Student: I want to learn what makes a nanobody better against this target, a DNA-binding helix-turn-helix protein: MNNRIEEYGKPLGLSQHRLGKKIGISRVSINKIETGKTVPSLKIANDIANVLSVYIYQIFDLDGTGSYECQNCQCSR
The starting nanobody is this one: QVQLQESGGGLVQPGGSLRLSCAASGRTDNILNMSWFRQAPGKEREFVAVASIRNGNKFYADSVQGRFTVSRDDAKNTVYLQMNSLKPEDTAVYYCAISKLGYRYRLRIYWGQGTQVTVSS

Modelled complex:
Amino acid sequence: MNNRIEEYGKPLGLSQHRLGKKIGISRVSINKIETGKTVPSLKIANDIANVLSVYIYQIFDLDGTGSYECQNCQCSR
Amino acid sequence: QVQLQESGGGLVQPGGSLRLSCAASGRTDNILNMSWFRQAPGKEREFVAVASIRNGNKFYADSVQGRFTVSRDDAKNTVYLQMNSLKPEDTAVYYCAISKLGYRYRLRIYWGQGTQVTVSS
Repeated sequence: MNNRIEEYGKPLGLSQHRLGKKIGISRVSINKIETGKTVPSLKIANDIANVLSVYIYQIFDLDGTGSYECQNCQCSR
Repeated sequence: QVQLQESGGGLVQPGGSLRLSCAASGRTDNILNMSWFRQAPGKEREFVAVASIRNGNKFYADSVQGRFTVSRDDAKNTVYLQMNSLKPEDTAVYYCAISKLGYRYRLRIYWGQGTQVTVSS
């Protein structure tokens, strides 16, 4: 699953290690998610979104289109 | 364009305090976070603190945790850095930065010009 975890984490000073500590998973697990080698559980994806302070659709390519847009909801603008 | 203006730097004794301010003006829509970085002579720019807008998260570098506090004034698009218990190793140029959503929802980072903080006897 394509994502923007590194892009959104970098300005927050969040390395893979620091992000992993914040949500309670290993740096290796963050790296596998970040590189698209694993799809995170809903809980882990939500925890990442909350730490990065953005909506889950802004981080993860949920519909596979590469748009990172909320297609069927009212999104904050 | 968005413009950032830092202020509040200066010379202070070890153990002293300073409060930095950074005001964002111009195109301030879609700001996601406001942060502080610093660069000491001969070193790379390093992260210090950040305040996220949507949910109010705050993160700090390990070297400043417990001594520095980041805060925001939402109405003024202004971020502050309260620096307490200052040490000589905190001496650096402090830069304000913001992250904004840009074209196609890509993240853009904008930097201020910096303000000098010097901690010495």
Where does it sit?

Tutor: On a patch built from target helix residues such as E7, Y8, P11, L12 and N50 to L52, plus loop residues including R4, S53 to Y55 and Y68. The binder's CDR2 covers L12 and the N50 to Y55 stretch, while CDR3 runs along R4, E7, Y8 and P11. Binder numbering is simply sequential, not an antibody scheme. The structures are computed, and every effect I report rests on a structure prediction model's own scoring of the interface, not on a measurement.

Student: Good or bad for binding: G56->D in CDR2 with S99->H and R108->E in CDR3? S99 only grazes the target's P11, and G56 and R108 have no steady contact.

Tutor: Bad, by the prediction, so the running best stays as it was. H99 does pack against P11, but the binder's L107 and I109 lose their contacts there. Perhaps the larger histidine displaces them. The three changes came together, so none can be blamed alone.

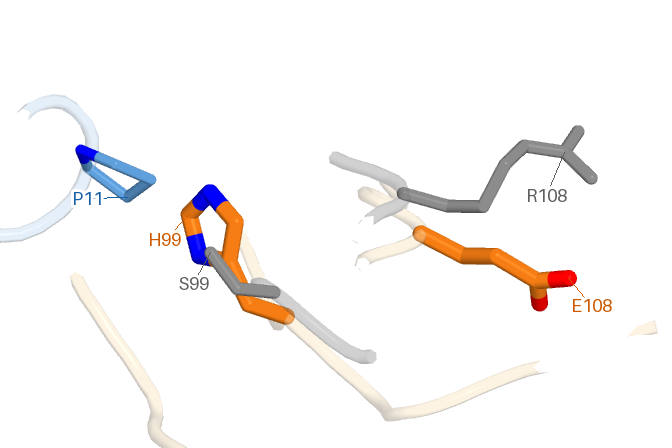
Binder changes S99->H and R108->E near the target's P11, with old side chains gray, new ones orange and target residues blue. In every panel, a dashed line is a polar contact in that particular model; the discussion ignores those that don't recur across predictions.

Student: L101->T in CDR3: good idea or bad idea for binding? L101 packs against the target's Y8.

Tutor: Good idea; affinity is predicted to rise, and T101 carries forward. Yet T101 makes only light contact with Y8 and Q58. Nearby, N55 gains a backbone hydrogen bond to S53 while N57 loses its own bond to that residue. The contacts don't explain the gain.

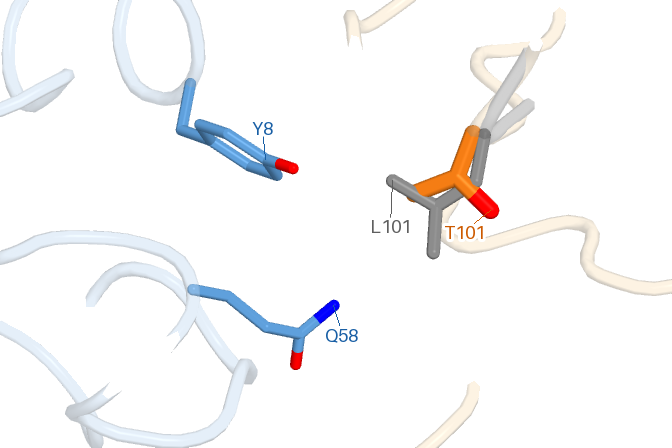
Binder change L101->T beside the target's Y8 and Q58.

Student: Assess whether S52->A, Y105->N and L107->I together are likely to gain or lose affinity. In CDR2, S52 lightly touches L12 and S53. In CDR3, Y105 packs on E69 and its backbone bonds to R4 and Y8, while L107 packs on E7, Y8 and P11 and its backbone bonds to E7.

Tutor: Likely to gain, according to the model, and all three carry forward. N105 keeps the backbone bonds, and its side chain adds a hydrogen bond to the backbone of Y68, which may help because asparagine is compact and polar. I107 drops P11, and A52 still grazes S53. Nothing here separates the three.

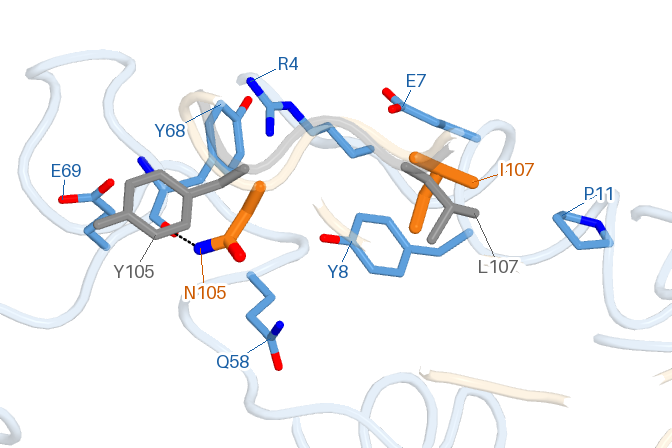
Binder changes Y105->N and L107->I, with the target's R4, E7, Y8, P11, Q58, Y68 and E69.

Student: My colleague thinks R54->F, N55->K and T101->S together should be predicted to bind more poorly than the running best. Is that true? In CDR2, R54's side chain bonds to the backbone of S53 and V54 and packs there and on Y55. N55 bonds to S53 and the backbone of N50. T101 grazes Y8 and Q58.

Tutor: Your colleague is right, as far as the prediction goes, and the running best stands. F54 still packs on all three residues but loses the hydrogen bonds, which a phenylalanine side chain cannot make. K55 bonds to N50 instead of S53, and S101 has no steady contact. The loss belongs to the set, not to any one change.

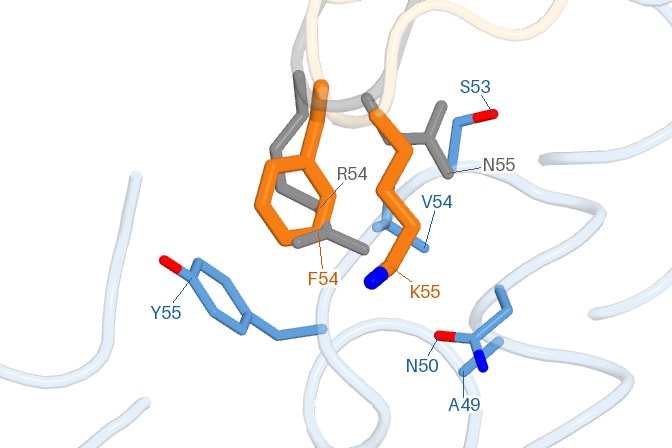
Binder changes R54->F and N55->K near the target's A49, N50, S53, V54 and Y55.

Student: After F59->L, does the binder hold the target more or less avidly? F59, in CDR2, packs on L12, L14, K22 and V51.

Tutor: Much less avidly, the model suggests, so F59 stays. L59 packs only on L14, and N57 loses its bond to the backbone of V51. Leucine is smaller and has no ring, so it probably covers this greasy patch poorly. As a single change, this is a clean result.

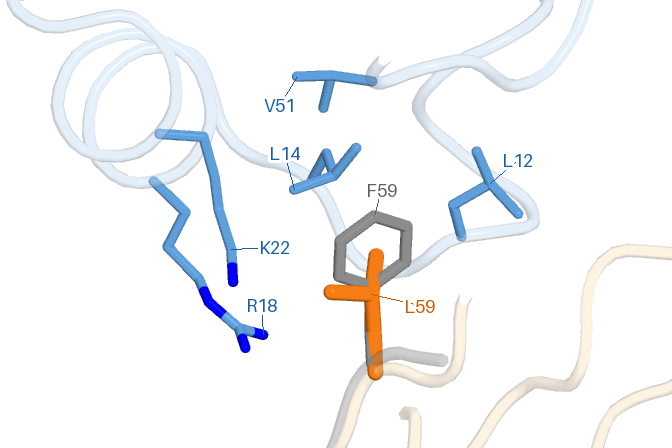
Binder change F59->L among the target's L12, L14, R18, K22 and V51.

Student: Good or bad: N105->L, R106->E and I107->F, all in CDR3? N105 bonds to R4, Y8 and Y68. R106 forms a salt bridge with E7, though it also sits near R4, a like charge. I107 packs on E7 and Y8 and bonds to E7 through its backbone.

Tutor: Bad, and by a wide predicted margin; none is kept. The model cannot place the three new residues with confidence, so their contacts can't be read. One plausible factor is that E106 gives up the charge attraction to E7, but the changes aren't separated.

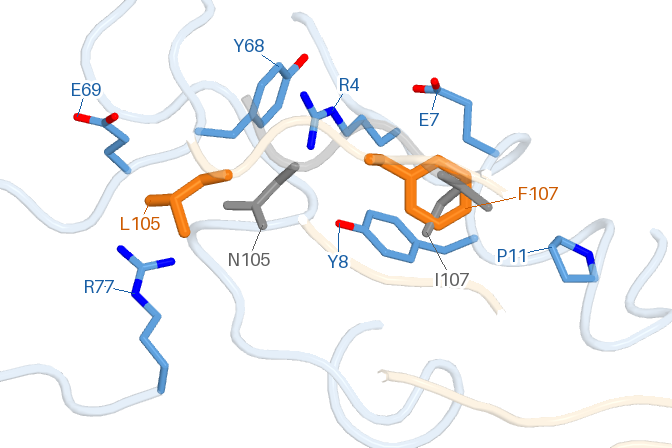
Binder changes N105->L and I107->F, with the target's R4, E7, Y8, P11, Y68, E69 and R77.

Student: What about L32->Y and N33->A in CDR1 with I107->L in CDR3: good idea or bad idea? L32 packs on Y8 and V54, N33 on L12, and I107 on E7 and Y8.

Tutor: Good idea; binding is predicted to improve, and all three carry forward. Y32 packs on Y8, P11, L12, L52 and V54, and its side chain bonds to the backbone of Y8 and L52. An aromatic ring with a polar group plausibly suits this mixed surface. L107 regains P11, while A33 only brushes L12. The credit is shared for now.

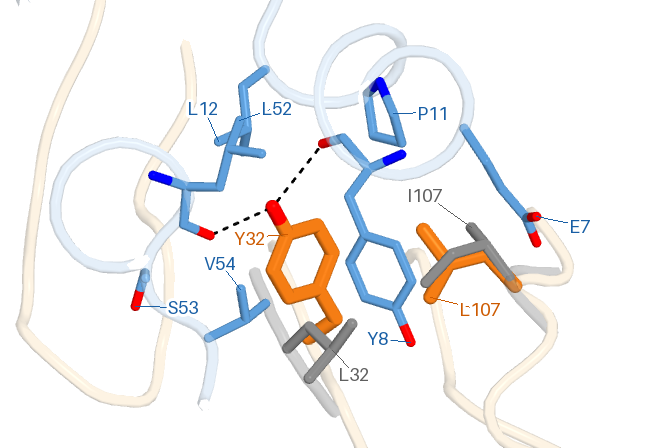
Binder changes L32->Y and I107->L, with the target's E7, Y8, P11, L12, L52, S53 and V54.

Student: Assess S35->Y in CDR1: likely to gain or lose affinity? S35's side chain bonds to the backbone of P11.

Tutor: Likely to lose a great deal, on the computed ranking, so S35 stays. Y35 packs on P11 but no longer makes that hydrogen bond, and F59 loses V51. The likely trouble is size: tyrosine is far bulkier than serine.

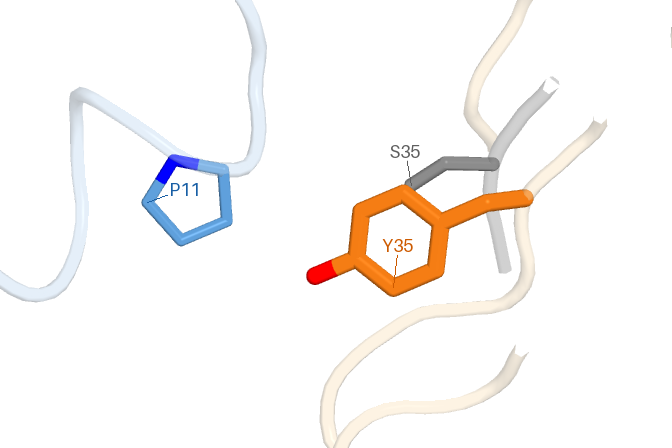
Binder change S35->Y beside the target's P11.

Student: Is it true, as my colleague thinks, that Y32->L, G56->D and N105->Y together are predicted to bind more poorly than the running best? Y32 has the broad contacts you just described, G56 has none that are steady, and N105's side chain bonds to the backbone of Y68.

Tutor: Yes, and far more poorly in the model's view; the running best is unchanged. L32 keeps only Y8. Y105 retains its backbone bonds to R4 and Y8 but trades the Y68 bond for packing on E69. Lost polar contacts may contribute, though the trial can't say which change matters most.

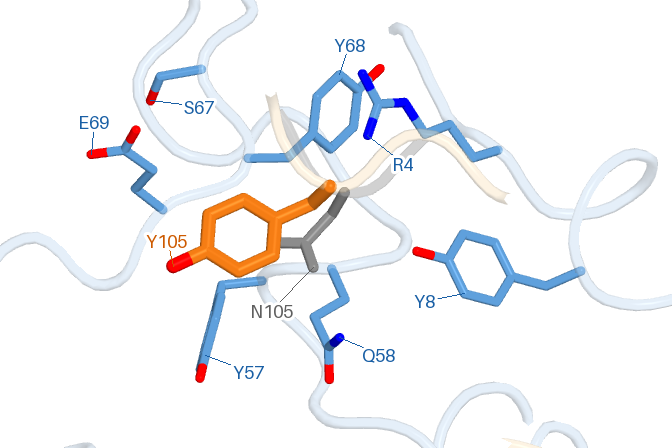
Binder change N105->Y, with the target's R4, Y8, Y57, Q58, S67, Y68 and E69.

Student: After F59->Y, is binding more or less avid? F59 packs on L12, L14, K22 and V51.

Tutor: Apparently neither; predicted binding looks unchanged, and F59 is retained. Y59 still packs on L12, L14 and K22, and its side chain bonds to the backbone of V51. Keeping the aromatic ring is probably what preserves the fit.

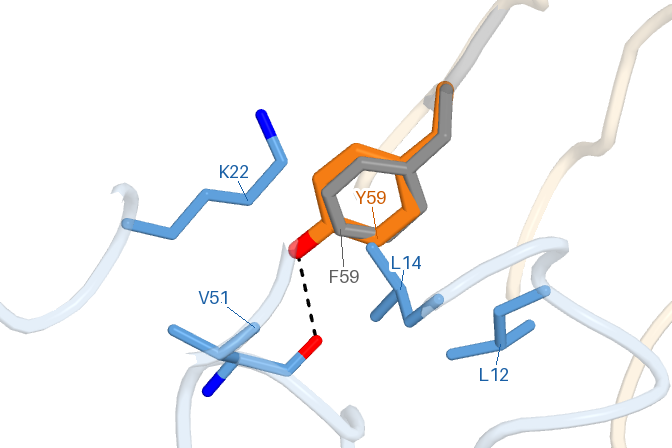
Binder change F59->Y among the target's L12, L14, K22 and V51.

Student: Good or bad: Y32->L on its own? Y32 packs on Y8, P11, L12, L52 and V54 and bonds to the backbone of Y8 and L52.

Tutor: Bad, the model predicts, so Y32 stays. L32 packs on Y8 alone, and leucine's side chain cannot form hydrogen bonds. This isolates the position and supports tyrosine over the original leucine.

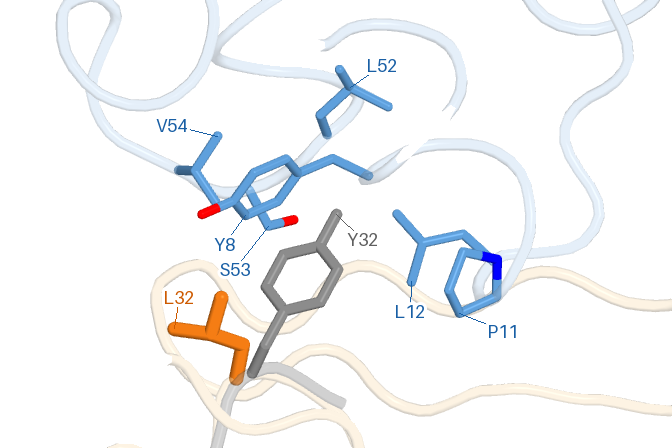
Binder change Y32->L near the target's Y8, P11, L12, L52, S53 and V54.

Student: F59->Y again, now with N105->S and L107->Y: good idea or bad? F59 covers L12, L14, K22 and V51, N105 bonds to R4, Y8 and Y68, and L107 packs on E7, Y8 and P11, with a backbone bond to E7.

Tutor: Bad idea; binding is expected to drop sharply, and nothing is kept. F59->Y alone looked neutral, so suspicion falls on the other two, singly or in combination. S105 keeps only the R4 bond. Y107 loses Y8 and the backbone bond to E7, possibly because it is bulkier.

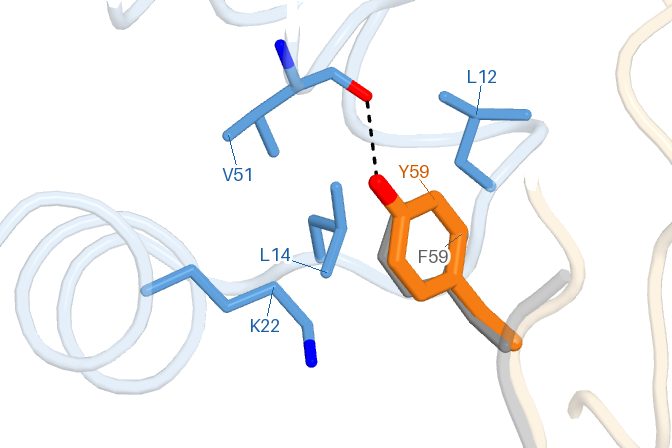
Binder change F59->Y among the target's L12, L14, K22 and V51.

Student: Assess R54->K and N57->L in CDR2 with N105->F in CDR3: gain or loss? R54 bonds to the backbone of S53 and V54, N57 to the backbone of N50 and V51, and N105 to the backbone of Y68, all through side chains.

Tutor: Likely a large loss, by the prediction, so all three originals remain. K54 and L57 make only light contacts, and F105 packs on Y57 and Q58 instead of bonding to Y68. Leucine and phenylalanine side chains can't replace lost hydrogen bonds, though the shares of blame are unknown.

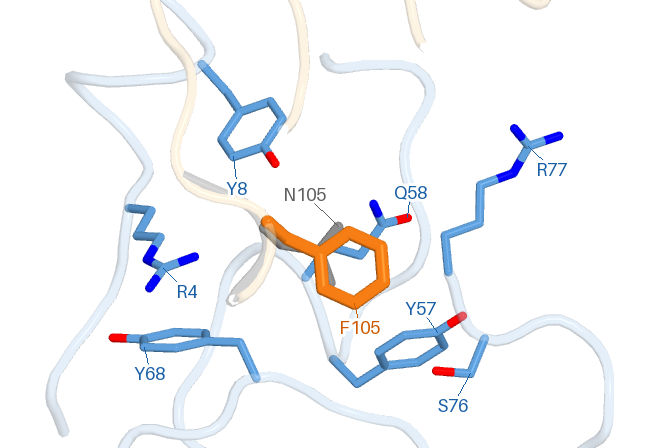
Binder change N105->F, with the target's R4, Y8, Y57, Q58, Y68, S76 and R77.

Student: My colleague expects S35->E, T101->R and L107->A to come out as predicted to bind more poorly than the running best. True? S35 bonds to the backbone of P11, T101 packs on Y8, and L107 packs on E7, Y8 and P11.

Tutor: Yes, much more poorly, if the model is right; the running best holds. E35 packs on P11 without the bond, R101 still packs on Y8, and the smaller A107 loses P11. Y32 also loses both hydrogen bonds. The blame can't be divided.

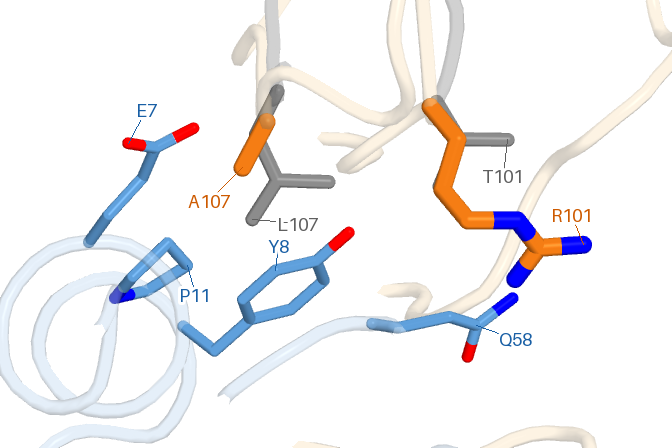
Binder changes L107->A and T101->R, with the target's E7, Y8, P11 and Q58.

Student: After A33->N, T101->P and R108->E, more or less avid? A33 brushes L12, T101 packs on Y8, and R108 has no steady contact.

Tutor: Less avid, it is predicted, so none is adopted. N33 packs on L12, but P101 only skims Y8, and E108 still touches nothing steadily. The contacts don't settle which change hurts.

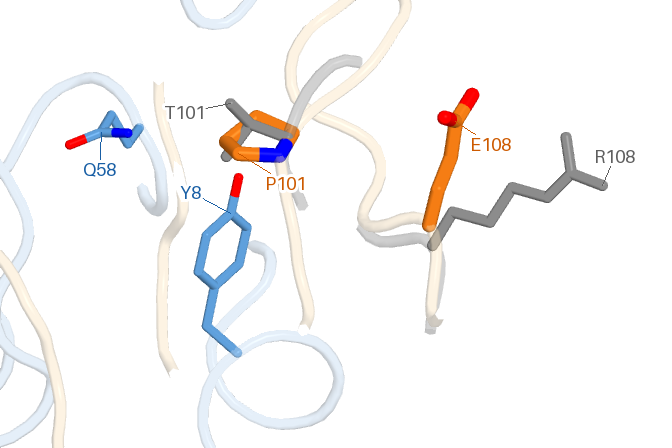
Binder changes T101->P and R108->E, with the target's Y8 and Q58.

Student: Y32->H: good or bad? Y32 has those same broad contacts across Y8, P11, L12, L52 and V54.

Tutor: Neither, as predicted; Y32 is kept. H32 packs on Y8 and L12 and still bonds to the backbone of L52. Histidine is also aromatic and polar, which may be why it copes with fewer contacts.

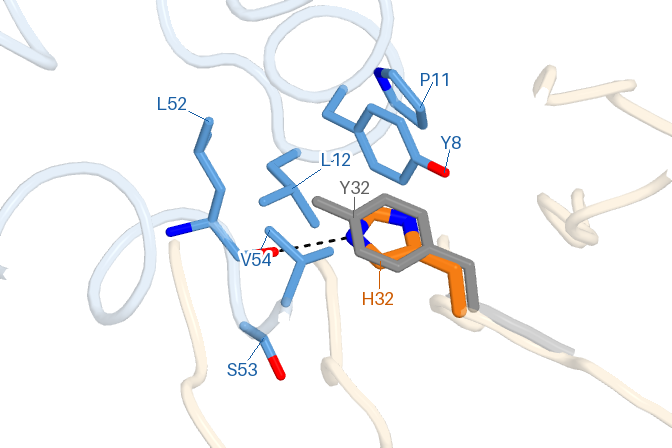
Binder change Y32->H near the target's Y8, P11, L12, L52, S53 and V54.

Student: And S99->A: good idea or bad idea? S99 now packs on P11.

Tutor: Neither, really; binding is expected to hold steady, and S99 stays. A99 still packs on P11, so the serine's hydroxyl probably matters little.

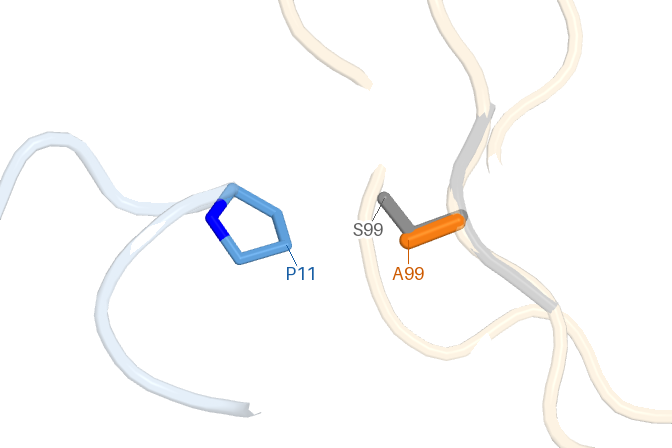
Binder change S99->A beside the target's P11.

Student: Assess T101->W: likely gain or loss? T101 packs on Y8.

Tutor: Likely neither; predicted affinity holds, and T101 remains. W101 bonds to Y8 and packs on it and V54, but N105 loses its backbone bond to Y8 and Y32 loses L52. The gains and losses may offset each other.

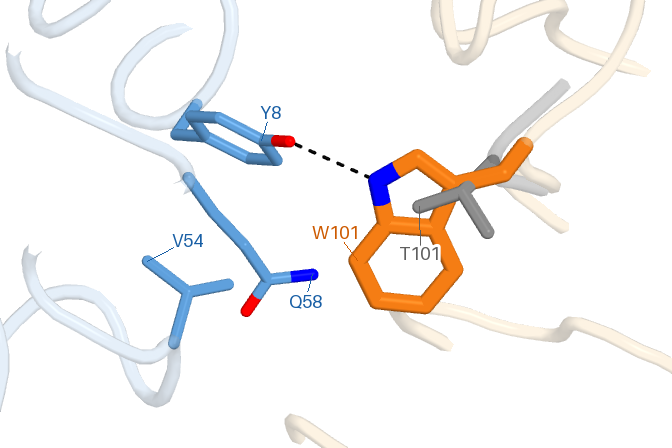
Binder change T101->W, with the target's Y8, V54 and Q58.

Student: My colleague thinks Y32->D is predicted to bind more poorly than the running best. Is that so? It would replace the ring that spans Y8, P11, L12, L52 and V54.

Tutor: Yes, far more poorly, in the model's estimate, so Y32 stays. D32 has no steady contact, and T101 loses Y8 as well. A small, charged side chain without a ring seems ill suited to this largely greasy patch.

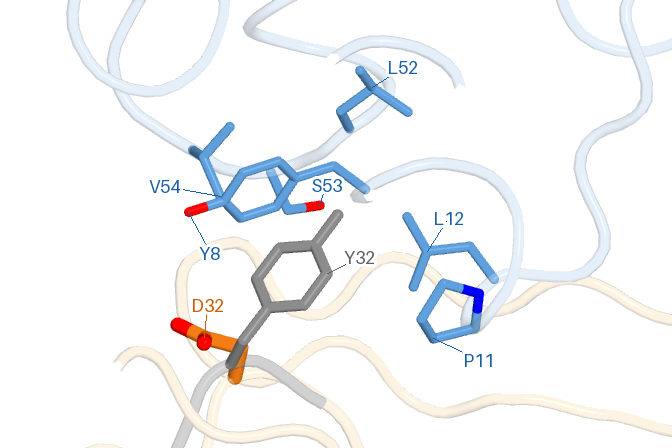
Binder change Y32->D near the target's Y8, P11, L12, L52, S53 and V54.

Student: Which design comes out on top?

Tutor: The one carrying Y32, A33, A52, T101 and N105, with L107 back to its original leucine. It is predicted to be far better than the start: QVQLQESGGGLVQPGGSLRLSCAASGRTDNIYAMSWFRQAPGKEREFVAVAAIRNGNKFYADSVQGRFTVSRDDAKNTVYLQMNSLKPEDTAVYYCAISKTGYRNRLRIYWGQGTQVTVSS

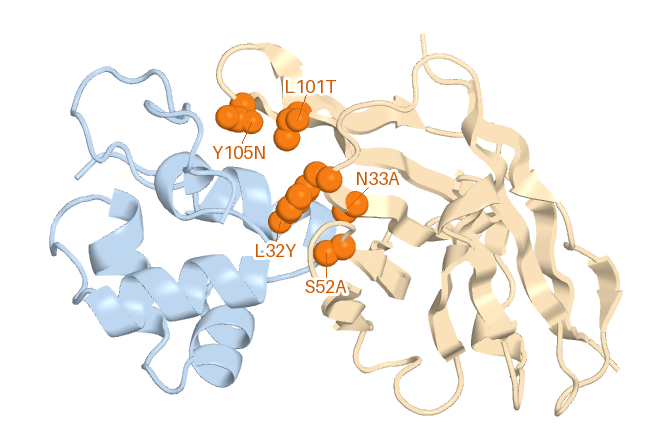
The whole final complex, with the target pale blue, the binder pale orange and the side chains that differ from the start as orange spheres.

Student: So what does this target want from a binder?

Tutor: The predictions favor an aromatic, partly polar side chain at 32, reaching Y8, L12 and L52: tyrosine or histidine, not leucine, and least of all aspartate. They favor an aromatic at 59 over L12, L14 and K22, where phenylalanine and tyrosine look equal and leucine fares far worse. Position 35 seems to want the small serine that bonds to P11's backbone; tyrosine does badly there alone, and glutamate does badly in company.

The rest is less certain, because the changes were grouped. Asparagine at 105 looks best, since leucine, tyrosine, serine and phenylalanine all appeared in sets that lost heavily. R54, N55 and N57 are probably worth keeping for their hydrogen bonds around N50 to V54, and R106 for its salt bridge with E7. At 107, leucine and isoleucine both appeared in improving sets, while phenylalanine, tyrosine and alanine appeared only in losing ones. Position 101 accepts threonine or tryptophan, and 99 accepts serine or alanine. Avoid trading polar side chains for greasy ones where they bond to the target's backbone, and avoid bulk at 35. Whether any of these designs truly binds remains unknown.